Reshaping an antibody against a bacterial helix-turn-helix protein

A glycine, in a short loop between two helices, sits at the centre of this site on a bacterial HTH cro/C1-type domain-containing protein. The binder is an antibody Fv.

Target: MTVSETKPSSRMKVAENVRVLRMAMGVSQEALALKAGFHRTYVSQVEREMVNLTVDNLDKLARALKVDSARLLAIPRKKKEKASP

Starting design: VH: EVQLVESGGGLVQPGGSLRLSCAASGFTYDDYNAHWVRQAPGKGLEWVAYISPDEDVTSYADSVKGRFTISADTSKNTAYLQMNSLRAEDTAVYYCARNDFNKDSAFIYWGQGTLVTVSS VL: DIQMTQSPSSLSASVGDRVTITCRASQSISDFLAWYQQKPGKAPKLLIYSASNLQSGVPSRFSGSRSGTDFTLTISSLQPEDFATYYCQQTLELPRTFGQGTKVEIK

Predicted structure:
Amino acid sequence: MTVSETKPSSRMKVAENVRVLRMAMGVSQEALALKAGFHRTYVSQVEREMVNLTVDNLDKLARALKVDSARLLAIPRKKKEKASP
Amino acid sequence: EVQLVESGGGLVQPGGSLRLSCAASGFTYDDYNAHWVRQAPGKGLEWVAYISPDEDVTSYADSVKGRFTISADTSKNTAYLQMNSLRAEDTAVYYCARNDFNKDSAFIYWGQGTLVTVSS
Amino acid sequence: DIQMTQSPSSLSASVGDRVTITCRASQSISDFLAWYQQKPGKAPKLLIYSASNLQSGVPSRFSGSRSGTDFTLTISSLQPEDFATYYCQQTLELPRTFGQGTKVEIK
Repeated sequence: MTVSETKPSSRMKVAENVRVLRMAMGVSQEALALKAGFHRTYVSQVEREMVNLTVDNLDKLARALKVDSARLLAIPRKKKEKASP
Repeated sequence: EVQLVESGGGLVQPGGSLRLSCAASGFTYDDYNAHWVRQAPGKGLEWVAYISPDEDVTSYADSVKGRFTISADTSKNTAYLQMNSLRAEDTAVYYCARNDFNKDSAFIYWGQGTLVTVSS
Repeated sequence: DIQMTQSPSSLSASVGDRVTITCRASQSISDFLAWYQQKPGKAPKLLIYSASNLQSGVPSRFSGSRSGTDFTLTISSLQPEDFATYYCQQTLELPRTFGQGTKVEIK
């Protein structure tokens, strides 16, 4: 896979942050959609960067994920590095 | 083929500690997560703990909060359950399990279980 | 927390019987329910996810359905290998919660 993007778009930031926070809650994309009041496929579309989110929908996601909406636009955190054997 | 193998069970005195391991093999994705589920003799299933992929965010059942710690070493595909201040009611077979987020977080993979006996 | 109330606790049935096991959620969980089979001395095995979707490799005699907060596992024609304990589980949120189980025994 060839990657030419040099810095993350807002769609990519939201997609990655939603995925990480959702998995931290232990819920599927469809379960999060239900919790946030969306159609069952909406979170899948967000995580695949297929949606130009409104500010109101960003707020709905943030509420369901129990974070401030700014967290969804934050630069995604790097994974923790484990010590090698 | 995906496998989960628990180890570390055994006999321990009340107040003691034990560390369980859950080694995973055959995975083709990085979305590795881990749950621990226990079953007391003759009883039903009780969810115990969860650790998320990537963020190492943890969650615990109220019955074990403050005494048990779940962790993971993703470089070894291994999850751990550190059990401290053990009580007789912690006696159970402990299973590790992995949910599939594409199947609404159902537990598709289970280990064979490891027995923990807390007895004087 | 979401409570799952499963019934019956046990039942006796003959090979060929239609068996129905029910599970009720204490609040709406939409379709976020799984069914597991557990044989003595073995780990649970996933049968049904998302209330009605059959897991790969599970015989078609197993089916799941939902009506509101009531969920049903049906075995259309019981086979000798189906004598086991069955559990429902809500998958909507943490903590995951299970029904207390239904033991299906040979009559």

Every structure and binding outcome here is computed, and none is measured. H: and L: mark heavy- and light-chain residues, numbered sequentially along each chain; unprefixed residues belong to the target. Each step modifies the incumbent, the best design so far.

1. Problem: In CDR-L3, L:L92 rests against K35. What does L to V at position L:92 do? Solution: Predicted affinity decreases, and leucine stays. The variant yields no reliable pose, so a loss of reach toward K35 is only a guess.

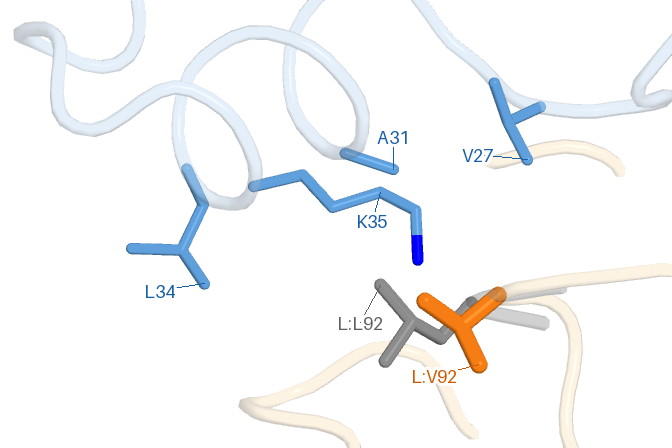
L to V at position L:92 is shown near V27, A31, L34 and K35, with the old side chain gray, the new one orange and target residues blue. Dashes in these pictures mark polar contacts in a single prediction; only those that persist from model to model count as bonds in the text.

2. Problem: In CDR-H3, H:S105 hydrogen-bonds to the G26 backbone. What follows from S to P at position H:105? Solution: The substitution is predicted to diminish binding greatly and is dropped. The complex cannot be modelled with confidence, but proline lacks the hydroxyl and may distort the loop.

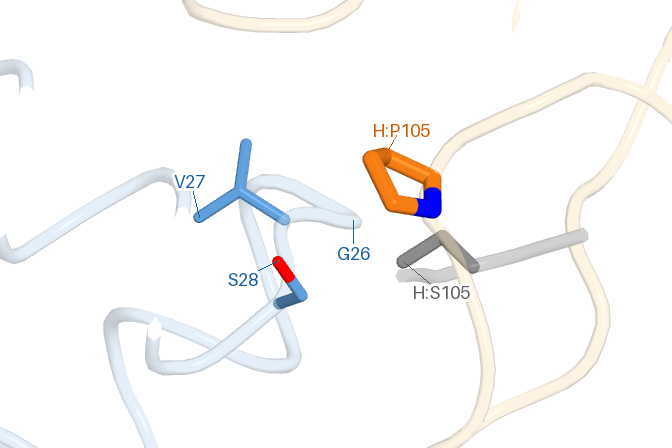
S to P at position H:105 appears beside G26, V27 and S28.

3. Problem: H:D104, in CDR-H3, hydrogen-bonds to S28 and lies near the similarly charged E30. How does D to N at position H:104 fare? Solution: Predicted affinity increases, giving a new incumbent. Asparagine keeps the S28 bond and adds one to E30, apparently turning repulsion into attraction. That seems to outweigh L:D31 approaching E30, H:S105 losing its G26 bond and L:L94 leaving M25.

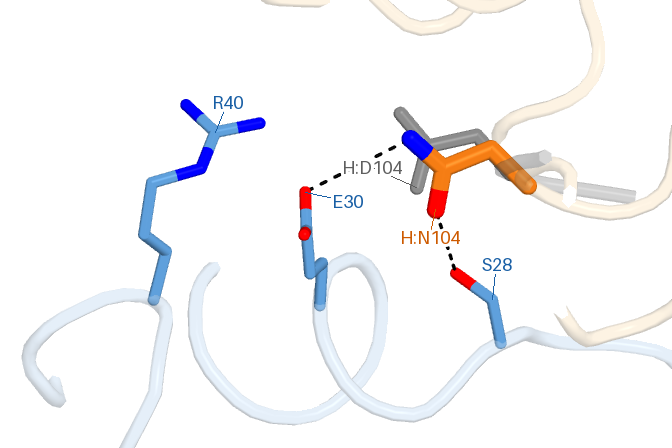
D to N at position H:104 is drawn with S28, E30 and R40.

4. Problem: H:F101 of CDR-H3 covers M23, G26 and V27, while L:L92 meets A31 and K35. In CDR-L1, L:S30 grazes L34 and R40, and L:D31 pairs with R40 near E30. What comes of F to G at position H:101, S to N at L:30, D to N at L:31 and L to R at L:92? Solution: Predicted affinity decreases sharply, and the incumbent stands. No dependable pose emerges. Removing the ring or placing arginine near K35 could hurt, but neither is isolated.

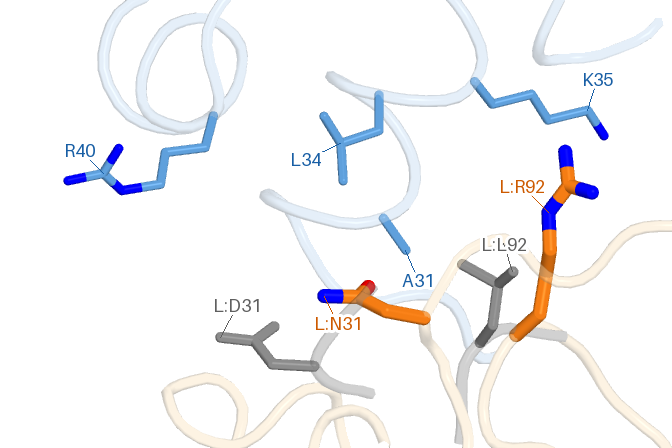
L to R at position L:92 and D to N at L:31 appear with A31, L34, K35 and R40.

5. Problem: In CDR-H2, H:S52 touches A24, H:P53 touches M23 and H:E55 has no stable partner; H:S105 now only brushes G26, V27 and S28. What about S to V at position H:52, P to I at H:53, E to D at H:55 and S to A at H:105? Solution: Together they are predicted to boost binding, and all are kept. H:V52 takes over M23 as H:I53 disengages, H:D55 forms a salt bridge with R77, and H:A105 skims G26 and S28. H:F101 also gains S28, and L:L94 regains M25. Packing or charge pairing may be responsible, though the credit cannot be divided.

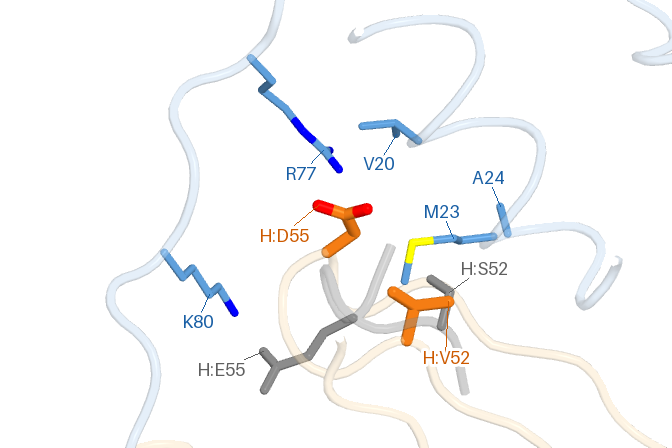
E to D at position H:55 and S to V at H:52 appear with V20, M23, A24, R77 and K80.

6. Problem: L:F32 of CDR-L1 lies against the helical residues E30, A31 and L34. What does F to L at position L:32 bring? Solution: Predicted affinity increases, and leucine joins the incumbent. It keeps E30 and A31 while L:L92 picks up L34, suggesting that a smaller side chain fits this helix better. The gain comes even though H:V52 leaves M23, H:D55 leaves R77 and H:F101 leaves S28.

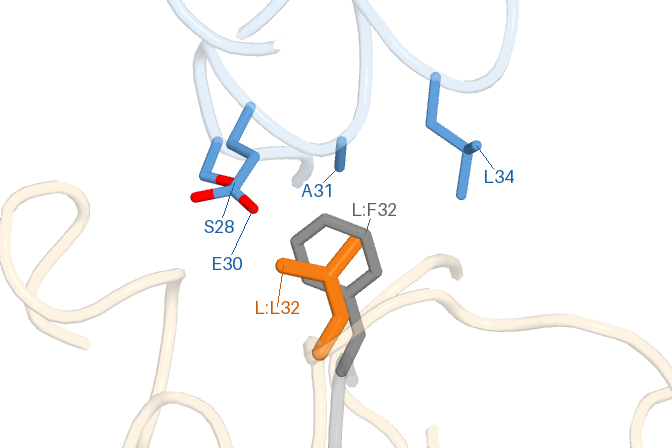
F to L at position L:32 is shown against S28, E30, A31 and L34.

7. Problem: H:F101 spans M23, G26 and V27. What happens with F to V at position H:101? Solution: A large decrease in predicted affinity keeps phenylalanine in place. Valine reaches only M23, and H:N104 loses its bonds to S28 and E30, despite contacts regained elsewhere with M23, L34 and R40. Because glycine leaves its backbone exposed, a broad ring probably lies well there and steadies CDR-H3.

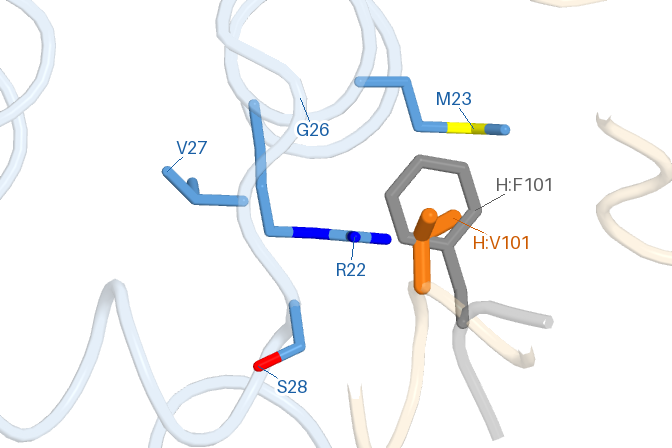
F to V at position H:101 is drawn with R22, M23, G26, V27 and S28.

8. Problem: H:Y29, in CDR-H1, makes glancing contact with K82 and A83 in the target's tail. How does Y to W at position H:29 fare? Solution: It is predicted to diminish binding and is discarded. Tryptophan finds no lasting partner, while H:F101 gains packing against S28 and H:N104 against E30. These contacts do not explain the decline.

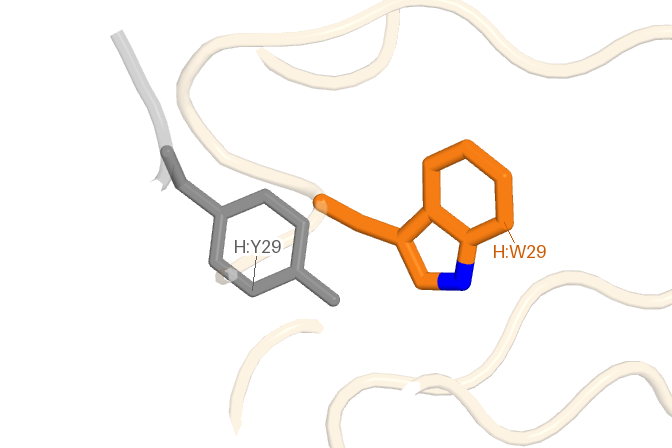
Y to W at position H:29 is shown with the old binder overlaid on the new pose and no target residue near enough to draw.

9. Problem: H:D31 pairs with R19 and touches M23, H:Y32 grazes K82, H:A105 skims G26 and S28, and L:L94 rests on G26. What results from D to E at position H:31, Y to Q at H:32, A to V at H:105 and L to N at L:94? Solution: Predicted affinity decreases steeply, so none is kept. H:E31 retains only R19, H:Q32 and H:V105 hold nothing, and L:N94 meets M25 through packing and a backbone hydrogen bond. L:D31 regains R40, but E30 loses its H:N104 bond and L:L32 contact. Valine may crowd CDR-H3, although any of the substitutions could contribute.

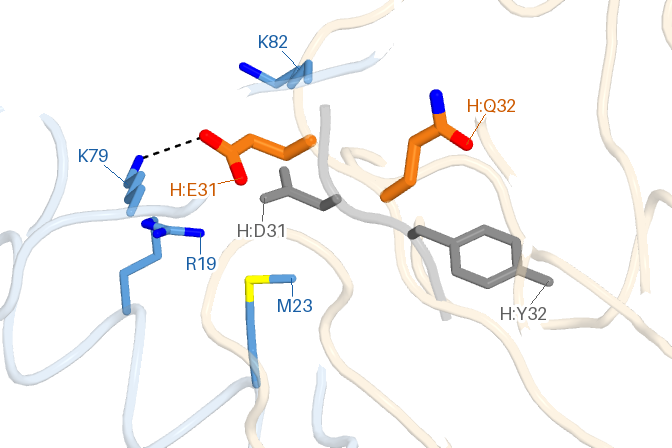
D to E at position H:31 and Y to Q at H:32 appear with R19, M23, K79 and K82.

10. Problem: H:D55 brushes V20 and A24, H:D56 pairs with K80, H:N104 bonds to S28 and E30, and L:L32 touches E30 and A31. What about D to E at position H:55, D to G at H:56, N to D at H:104 and L to F at L:32? Solution: The set is predicted to diminish binding, and the incumbent remains. H:E55 reaches V20, H:G56 loses K80, H:D104 faces E30 with like charge, and L:F32 takes L34 from L:L92. Reversing the gains of steps 3 and 6 is the likeliest cause.

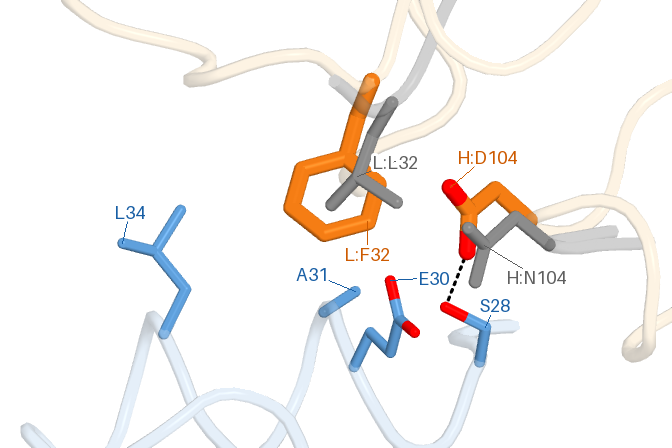
L to F at position L:32 and N to D at H:104 appear with S28, E30, A31 and L34.

11. Problem: H:V57 of CDR-H2 touches A24, L:D31 sits near E30, L:L32 meets E30 and A31, and L:L92 spans A31, L34 and K35. What follows from V to P at position H:57, D to S at L:31, L to I at L:32 and L to V at L:92? Solution: Predicted affinity increases, and all four carry forward. H:P57 and L:I32 keep the same partners, L:V92 holds only L34, and H:N104 packs less against S28. L:S31 makes no stable contact but removes a negative charge near E30, a plausible benefit that is not tested alone.

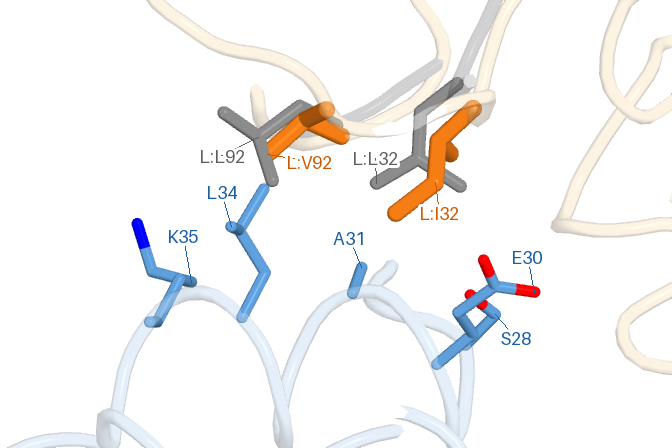
L to I at position L:32 and L to V at L:92 appear with S28, E30, A31, L34 and K35.

12. Problem: H:I53 grazes K80. In CDR-L3, L:V92 touches L34, L:E93 forms a salt bridge with K35 and L:R96 bonds to the G26 backbone. What comes of I to L at position H:53, V to A at L:92, E to T at L:93 and R to I at L:96? Solution: They are predicted to diminish binding severely and are rejected. H:L53 still grazes K80, L:A92 and L:T93 make only faint contacts, and L:I96 has no steady partner. Losing the salt bridge and backbone bond together probably matters most.

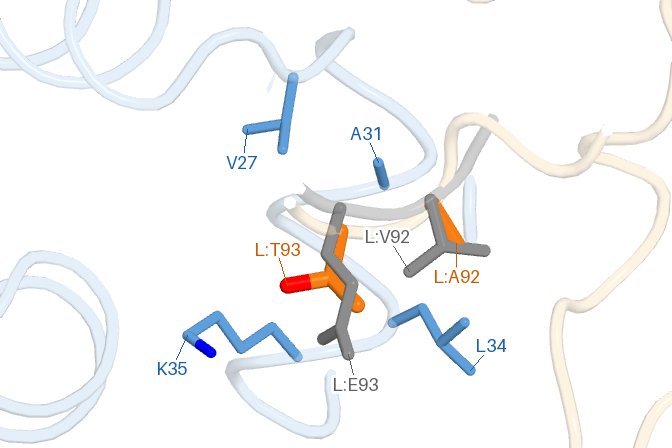
V to A at position L:92 and E to T at L:93 appear with V27, A31, L34 and K35.

13. Problem: H:D31 now lacks a stable partner, H:P57 touches A24, H:F101 covers M23, G26 and V27, and L:I32 meets E30 and A31. How do D to E at position H:31, P to Y at H:57, F to M at H:101 and I to V at L:32 fare? Solution: Predicted affinity decreases, leaving the incumbent unchanged. The contacts persist and H:M101 adds S28, so they offer no explanation. Flexible methionine may be a poorer fit than a flat ring.

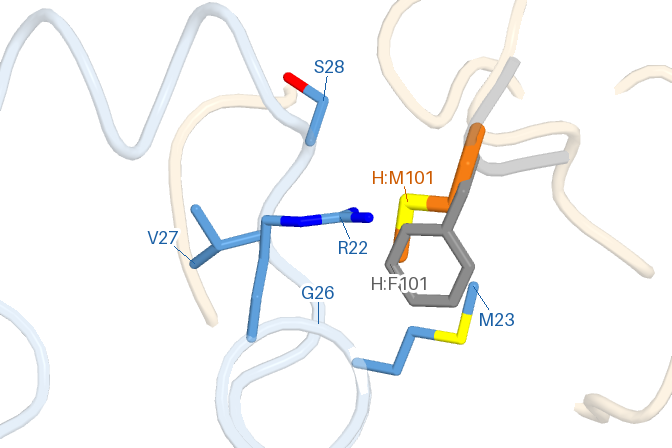
F to M at position H:101 is drawn with R22, M23, G26, V27 and S28.

14. Problem: L:V92 rests on L34. What does V to L at position L:92 do? Solution: Predicted affinity is essentially unchanged, and valine stays. Leucine adds A31 and K35 while L:S30 loses L34, perhaps an even trade. Since leucine beats valine in step 1, the preference seems to depend on the surrounding residues.

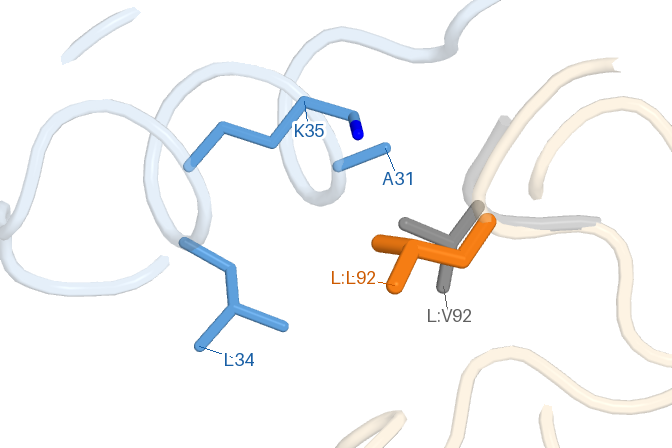
V to L at position L:92 is shown beside A31, L34 and K35.

15. Problem: H:D56 and H:I108 have no lasting target contact, L:I32 meets E30 and A31, and L:V92 touches L34. What about D to G at position H:56, I to A at H:108, I to F at L:32 and V to L at L:92? Solution: The combination is predicted to diminish binding and is set aside. Both heavy-chain positions stay unengaged, L:F32 gains L34 as L:S30 loses it, L:L92 shifts to A31 and K35, and L:L94 meets G26. A poorer fit for phenylalanine would agree with step 6, though the heavy-chain substitutions could also loosen their loops.

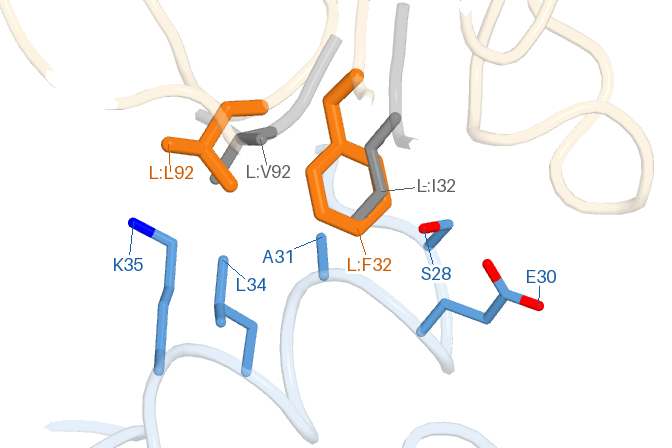
I to F at position L:32 and V to L at L:92 appear with S28, E30, A31, L34 and K35.

The best design is the incumbent from step 11, with a confidently modelled interface and predicted binding far better than the start. It carries H:V52, H:I53, H:D55, H:P57, H:N104, H:A105, L:S31, L:I32 and L:V92.

Final design: VH: EVQLVESGGGLVQPGGSLRLSCAASGFTYDDYNAHWVRQAPGKGLEWVAYIVIDDDPTSYADSVKGRFTISADTSKNTAYLQMNSLRAEDTAVYYCARNDFNKNAAFIYWGQGTLVTVSS VL: DIQMTQSPSSLSASVGDRVTITCRASQSISSILAWYQQKPGKAPKLLIYSASNLQSGVPSRFSGSRSGTDFTLTISSLQPEDFATYYCQQTVELPRTFGQGTKVEIK

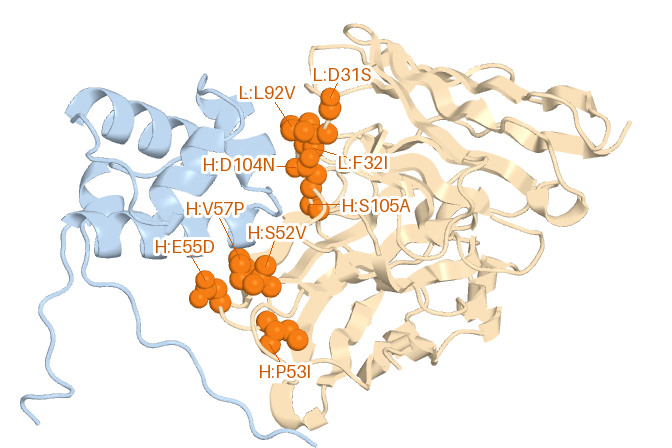
The final complex shows the target in pale blue and the binder in pale orange, with side chains that differ from the start as orange spheres.

For this target, the predictions favor a broad aromatic ring at H:101 over M23, G26 and V27, and a neutral amide at H:104 bonding to S28 and E30. Along the following helix, they favor leucine or isoleucine at L:32 against E30 and A31, with valine or leucine at L:92 according to context. The best model also keeps H:P57 on A24, backbone hydrogen bonds from H:Y50 to M23 and from L:R96 to G26, and the salt bridge from L:E93 to K35, though none is tested alone. The predictions argue against negative charge near E30, a small side chain at H:101, proline at H:105, phenylalanine at L:32, and stripping CDR-L3 of its charged contacts.